# Interface substitutions in a minibinder against an ascorbate-specific PTS EIIA component

The target is the ascorbate-specific PTS system EIIA component from Corynebacterium.

Target sequence: MAELALPLHRIVVGSHTEWSHAVRSCLSLLEKDGLITSTYSNAVITSIKSGEGLYMDLGYEVLLAHTRPEQGSLGVGLALTVLDSPVLLNGDQRHPIRQIWGLCALDSHSHQELMANFAKVLMNEAIRQKISQATSATEIHDLISQA

Starting minibinder sequence: MIEEVFDKFFNDALEFLSKNNLTIEEAIKEFEKFIKKYSGYGLTESEKKEALILYKIAYIFVKFSQ

Predicted starting complex, target first:
């Protein structure tokens, strides 16, 4: 399950001081695998800048970075970037983010299936906290595989 | 028990949000009334926060489908 949607090479632990660079860095993991275009990534960032995309802040410092497939999705998958310090969406103290989950899908069915699996991880408070505290991609991948 | 409650909650949220074309701000305001329907299950504050996450996910599902 997790290996098909979130393989080890799409999990990164890193540092960023600027939210848009952090989001683009996470989405670049999907770009490198040919799952989204740079237009898709631009649409996500533009949406957050405008305020229309702030709903993607799910709380608990978790961002679900996505947009509609017609804006440049080429496949189905997830990427995860975990930050050692939170970034603030639009510099706004109300929107601290530590976990950036990039998501792309091709249709409503694959979108729903991917979101359901993501929700299982997010709903587990212990797993969510351990992911935020993790220092390696392998550690995170193991945690998610156990979920 | 709690897993079944969250499954019911998620499906109820999908139905509610599908029938009511709300902005995200309006939907969040409605969450407070929505969660009260589940007061009989004795949800902890942590579980109510998890329910809010599920509710936001349901909102995303509805908007992606529209």
């Amino acid at each position: 399950m997790a290996e098909l949607a979130l393989p080890l090479h799409r999990i990164v632990v890193g540092s960023h001081t600027e939210w848009s660079h952090a989001v683009r860095s996470c989405l670049s993991l999907l770009e490198k695998d040919g799952l989204i275009t740079s237009t898709y990534s631009n649409a996500v960032i533009t949406s957050i800048k405008s305020g229309e995309g702030l709903y993607m802040d799910l709380g608990y410092e978790v961002l679900l970075a996505h947009t509609r497939p017609e804006q440049g999705s080429l496949g189905v998958g997830l990427a995860l970037t975990v930050l050692d310090s939170p970034v603030l969406l639009n510099g706004d103290q109300r929107h601290p983010i530590r976990q950036i989950w990039g998501l792309c899908a091709l249709d409503s069915h694959s979108h729903q299936e991917l979101m359901a699996n993501f929700a299982k991880v997010l709903m587990n408070e212990a797993i969510r906290q351990k992911i935020s505290q993790a220092t390696s991609a392998t550690e995170i991948h193991d945690l998610i595989s156990q979920a | 028990m709690i897993e079944e409650v969250f499954d019911k909650f998620f499906n109820d949220a999908l139905e509610f949000l599908s029938k009511n074309n709300l902005t995200i701000e309006e939907a969040i305001k409605e969450f407070e009334k929505f969660i009260k329907k589940y007061s009989g299950y004795g949800l902890t504050e942590s579980e109510k926060k998890e329910a809010l996450i599920l509710y936001k996910i349901a909102y995303i599902f509805v908007k992606f489908s529209q």

All structures here are computational predictions, and each outcome is calculated from the modelled interface rather than measured.

## The C-terminal half of helix 3

The first variant combines I57L and I60T in binder helix 3, and predicted affinity is about the same as for the starting design. The leucine at 57 keeps target M115 but loses A119, while the threonine at 60 keeps target Y55, H66 and M115 but loses L64. These nonpolar contacts seem dispensable in this setting. The starting design remains the running best.

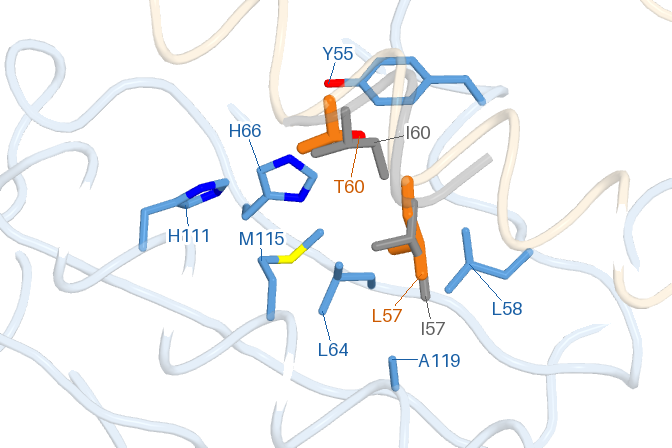
I57L and I60T near target Y55, L64, H66, M115 and A119, with old side chains in gray, new ones in orange and target residues in blue. The close-ups each come from a single predicted structure, whose polar contacts are dashed; the text counts only contacts that most of the models share.

Together, I24Y, I60A and F64L are predicted to be harmless, but bring no gain and are not kept. Binder position 24, in helix 2, still meets target Y55, which is also the only partner left to the alanine at 60. The leucine at 64 trades target P69, S108 and H111 for H66, T67 and a backbone hydrogen bond to R68. Helix 1 gains a salt bridge to target K120 and contacts with A116 and Q112, which may offset the losses.

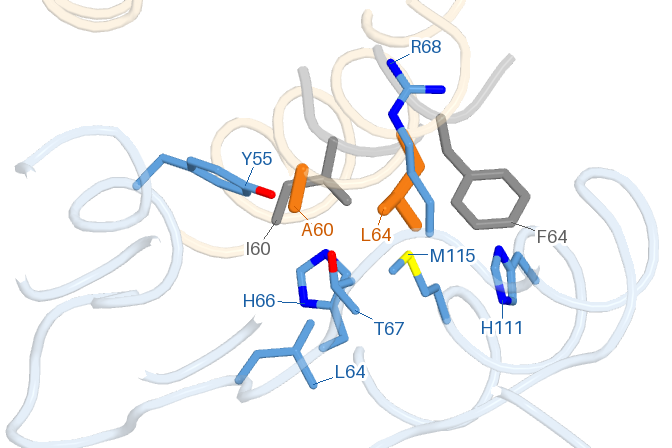
I60A and F64L beside target Y55, H66, T67, R68 and H111.

With I57N, F61L and F64S, the design is expected to be a weaker binder, and the running best stands. The original side chains cover target M115, A119, H111, Q112, P69 and S108. The variant cannot be placed reliably on the target, so its contacts are unknown. Putting polar groups at two hydrophobic interface positions is a plausible cause.

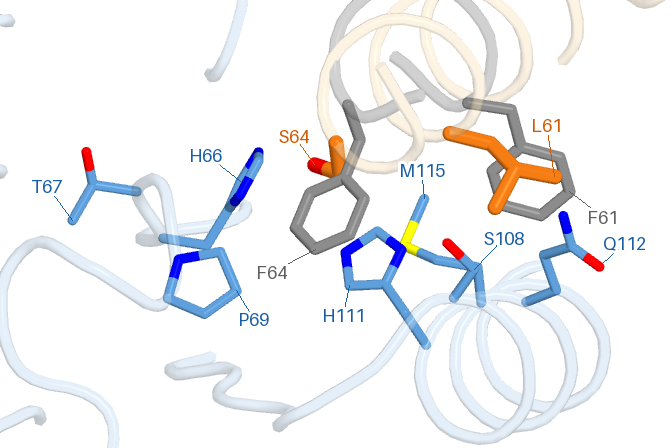
F61L and F64S, shown with target P69, S108, H111 and Q112.

F61V alone comes out far ahead in the prediction and becomes the running best. The phenylalanine lies against target H111 and Q112, whereas the valine contacts M115. A compact aliphatic group probably fits better here, meeting a nonpolar methionine without having to fit a large ring beside polar residues.

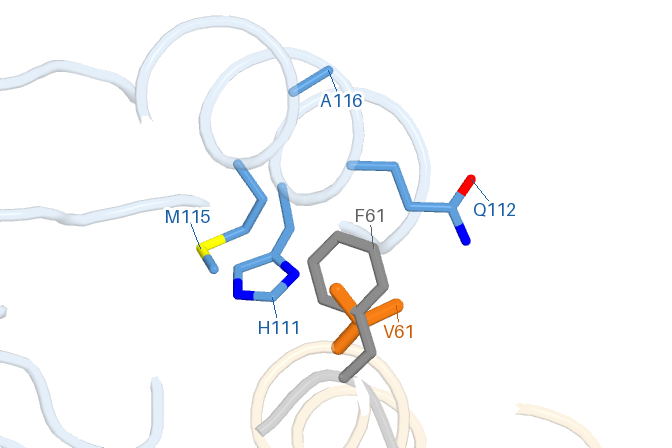
F61V among target H111, Q112, M115 and A116.

When E50H, I60V and F64K are added, predicted affinity is far lower, and none is retained. In the running best, binder E50 touches target M123, I60 meets target Y55, H66 and M115, and F64 rests among target P69, A105, D107, S108 and H111. The variant yields no dependable bound structure. Exchanging that well-surrounded ring for a charged lysine may be costly, but its effect cannot be separated from the others.

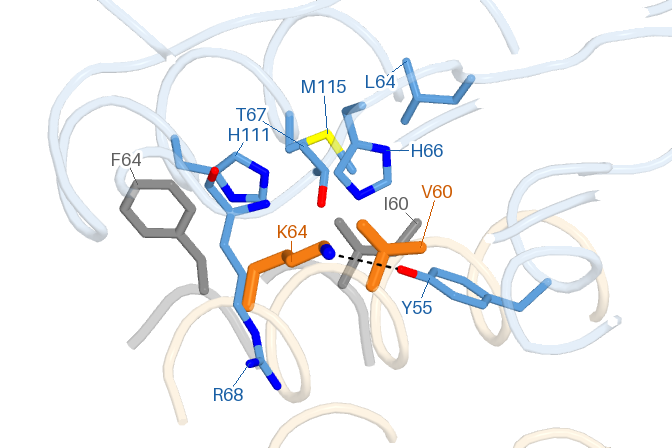
I60V and F64K, shown with target Y55, H66, R68, H111 and M115.

## The surfaces around target Y60, M123 and Y55

The pair F10Y and I53L is predicted to be helpful and is carried forward. Binder position 10 has no stable target contact before or after. At 53, isoleucine touches target Y60, L122 and M123, while leucine lies against L58 and Y60. Binder E50 also gains a backbone hydrogen bond to target Y60. The different branching of leucine may seat helix 3 better, although neither substitution is tested alone.

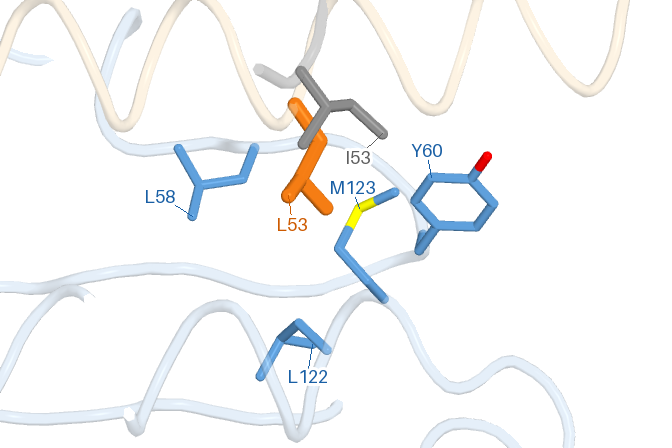
I53L beside target L58, Y60, L122 and M123.

A variant with E15D, I24A and S46K is expected to be a stronger binder and takes over as the running best. Serine 46 only grazes target Y60, whereas the lysine forms a salt bridge with target E125. Alanine 24 preserves the contact with target Y55, which binder Y59 now joins, and position 15 has no persistent partner. The backbone hydrogen bond from binder E50 to target Y60 is lost. The new charge pair is a reasonable explanation, but the gain belongs to the set.

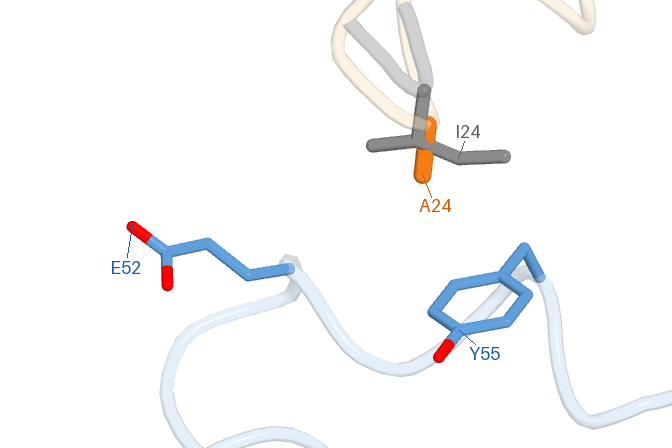
I24A near target E52 and Y55.

F6Y and D7M, in helix 1, leave predicted affinity essentially unchanged and are not adopted. Either ring at 6 contacts target M123, and neither residue at 7 engages the target consistently. Binder E50 gains a hydrogen bond to target Y60 and a salt bridge with R128, and binder L53 reaches target L122, all without a net benefit.

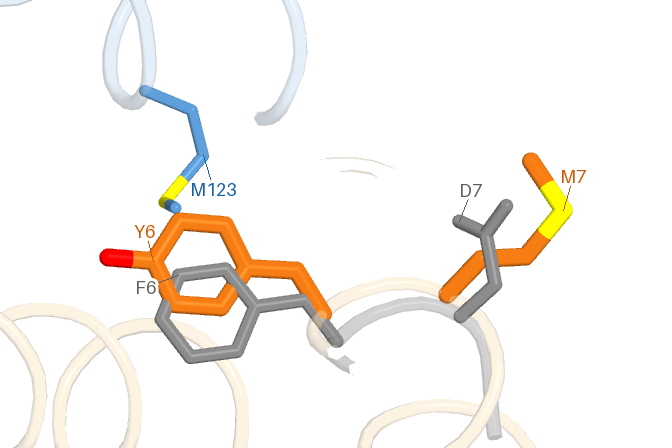
F6Y and D7M near target M123.

The single substitution Y59W is predicted to be harmful, so tyrosine stays. Both rings lie against target Y55, and binder L53 even adds contacts with target L58, L122 and M123. The contacts do not explain the loss, though the larger indole may be harder to accommodate.

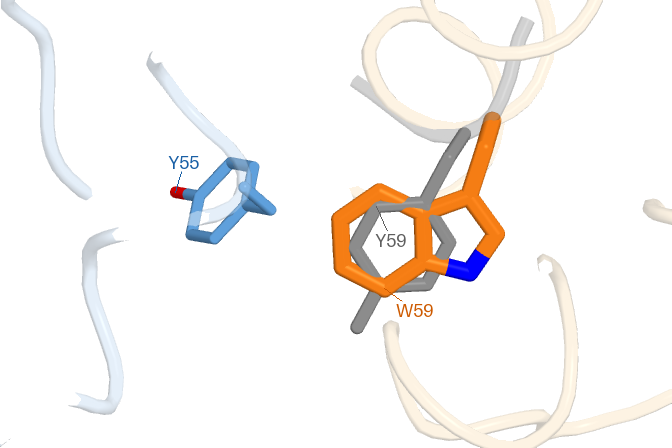
Y59W next to target Y55.

K19E comes out level with the running best in the prediction and is not kept. Neither side chain at this helix 1 position makes a lasting target contact, which probably explains why reversing the charge matters so little.

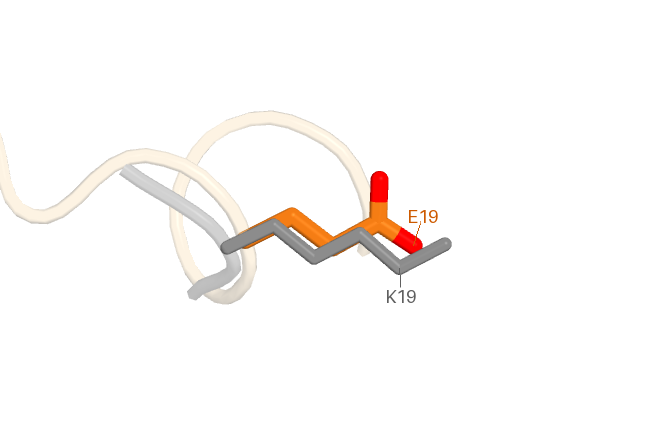
K19E on the binder, with no target residue near enough to be drawn.

## Both ends of helix 3 and the neighbouring helices

Combining K46S, K49R, E50Q and F64L makes little difference to predicted affinity, and the running best is unchanged. Serine 46 gives up the salt bridge with target E125, while arginine 49 stays against target Y60. Glutamine 50 removes a negative charge near target E125 and adds backbone-mediated hydrogen bonds with Y60 and M123. The leucine at 64 retains only target H111 from the phenylalanine's broad patch, and binder I57 and I60 lose target M115. Gains and losses may roughly cancel.

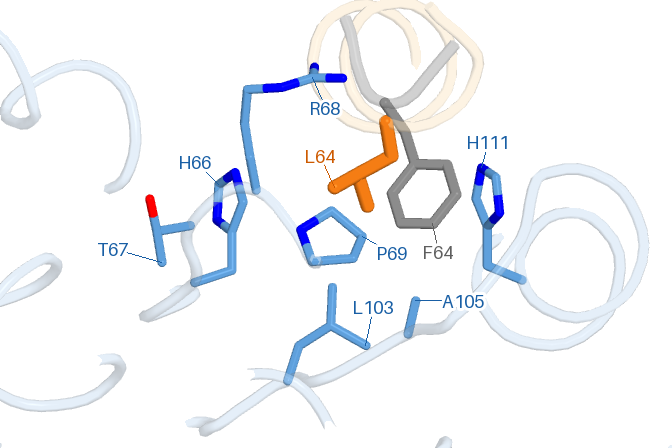
F64L near target H66, P69, A105 and H111.

F6Y, I28N and E50V are together predicted to be harmless, without displacing the running best. Tyrosine 6 keeps target M123, and position 28 has no regular partner on the target. Valine 50 touches target Y60 as well as M123 and removes the like charge near E125. Elsewhere, binder D7 pairs with target K120, and binder L53 meets target L58 and L122. These apparently favorable changes yield no clear advantage.

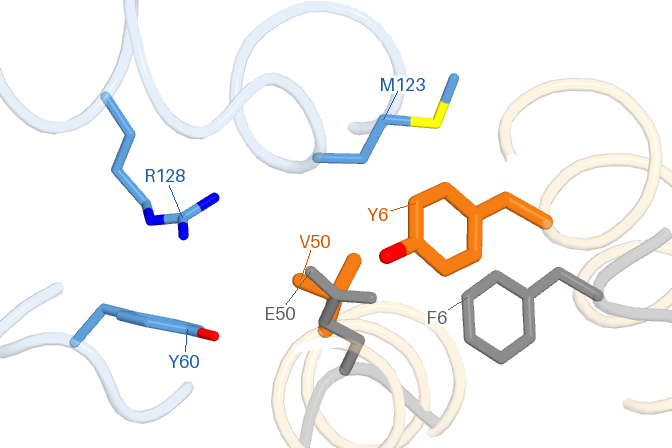
E50V and F6Y with target Y60, M123 and R128.

The variant carrying K49W, I60Q, K63Y and F64Y comes out far behind in the prediction and is dropped. Tryptophan 49 only brushes target Y60, against which the lysine rests. Glutamine 60 hydrogen-bonds to target H66 but loses M115. Tyrosine 63 keeps the backbone hydrogen bond to target R68 and also leans on that residue. Tyrosine 64 exchanges target L106, D107 and S108 for H66, R68 and a hydrogen bond to the A105 backbone. Burying polar groups may cost more than the new bonds return, but no single substitution can be blamed.

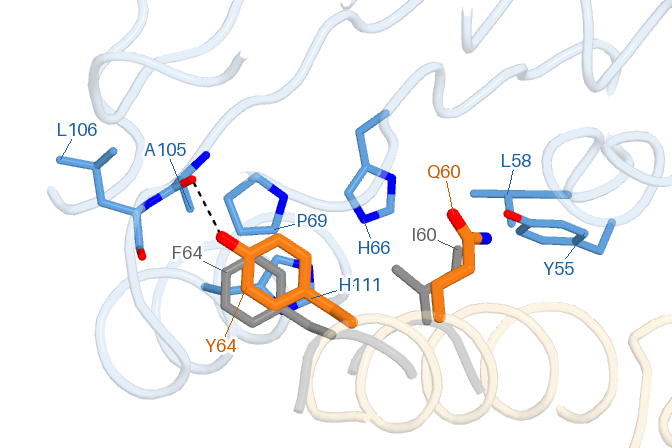
I60Q and F64Y among target Y55, H66, P69, A105 and H111.

With F6Y, D7M, E50V and F64L, predicted affinity is higher, and all four enter the running best. Unlike the aspartate, methionine 7 contacts target K120 and M123. Tyrosine 6 stays on target M123, and valine 50 spans target Y60 and M123 without placing a charge near E125. Binder E3 also reaches target M123, and binder Y10 meets target A116 and A119. In exchange, position 64 keeps only target P69, and binder I57 and I60 lose target M115. Each substitution has already appeared in a neutral variant, so the benefit seems to depend on the combination, perhaps through closer engagement of helix 1.

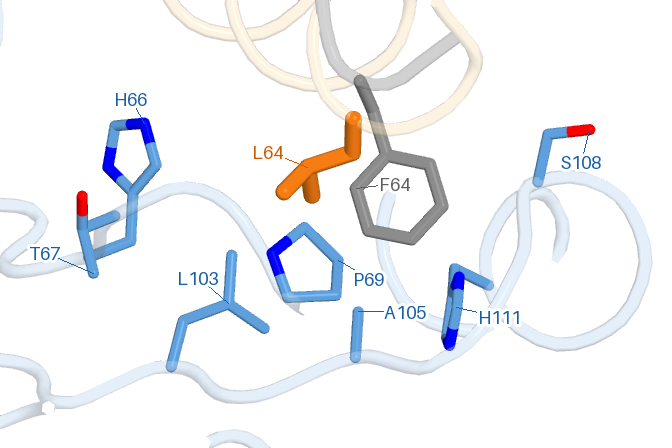
F64L beside target P69, A105, S108 and H111.

## The binder faces opposite target Y55 and Y60

Y59F is predicted to be harmless, and the running best keeps its tyrosine. Phenylalanine contacts target Y55 just as tyrosine does, suggesting that the hydroxyl contributes little.

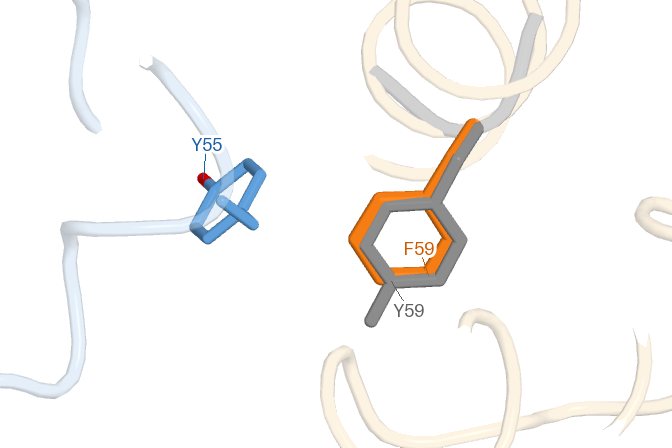
Y59F next to target Y55.

A24F, K49R, V50L and L53Y give a design expected to be a far weaker binder, and they are discarded. Positions 24 and 49 keep target Y55 and Y60, respectively. Leucine 50 retains the valine's partners and adds a backbone hydrogen bond to target Y60, while tyrosine 53 adds target Y60 and M123 to L58 and L122. However, binder Y10 loses target A119, binder K46 loses its backbone hydrogen bond to target Y60, and binder L64 moves from target P69 to H66. Every new side chain is larger, so crowding may shift the helices despite the added contacts.

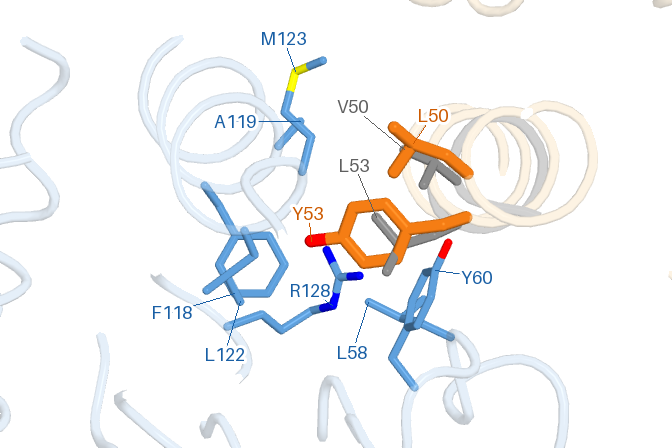
V50L and L53Y among target L58, Y60, L122 and M123.

For S18G, L22Y and Y59F, predicted affinity is about the same, and the running best is retained. Binder positions 18, in helix 1, and 22, in a loop, make no sustained target contact in either form. Phenylalanine 59 again preserves the contact with target Y55.

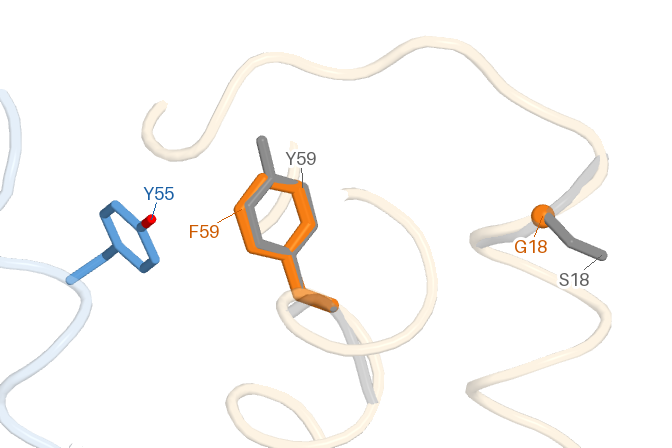
S18G and Y59F, shown with target Y55.

## The interface as a whole

The overall best design carries F6Y, D7M, F10Y, E15D, I24A, S46K, E50V, I53L, F61V and F64L. Its predicted affinity is far higher than that of the starting design, and its interface is modelled with confidence.

Final minibinder sequence: MIEEVYMKFYNDALDFLSKNNLTAEEAIKEFEKFIKKYSGYGLTEKEKKVALLLYKIAYIVVKLSQ

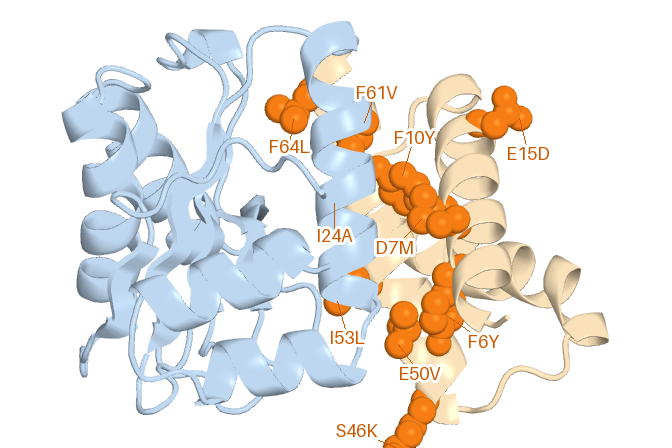
The final complex, with the target in pale blue, the binder in pale orange and side chains that differ from the start as orange spheres.

The predictions favor a mostly aliphatic face on helix 3. Binder V50, L53, L54 and I57 cover target L58, Y60, F118, A119, L122 and M123. Further along, binder I60 meets target Y55, L64 and H66, binder V61 meets target M115, and binder L64 meets target P69. Valine in place of phenylalanine at 61 is the best-supported choice, because it produces a large predicted gain alone. Position 64 accepts either leucine or phenylalanine.

Around this core, the favored design brings binder E3, Y6, M7 and Y10 against the target surface from A116 to M123, although the evidence for the helix 1 substitutions comes from combinations. Binder lysines 46 and 49 border target Y60, and binder K56 hydrogen-bonds to the backbone of target D57. Opposite target Y55, alanine suffices at 24, and tyrosine or phenylalanine suits 59.

The predictions argue directly against tryptophan at 59. Less certainly, since these changes come in groups, they disfavor enlarging 24, 49, 50 and 53 together, and placing asparagine at 57, glutamine at 60, or serine or lysine at 64. Overall, they favor moderately sized nonpolar side chains in the core, and extra contacts alone do not reliably raise predicted affinity.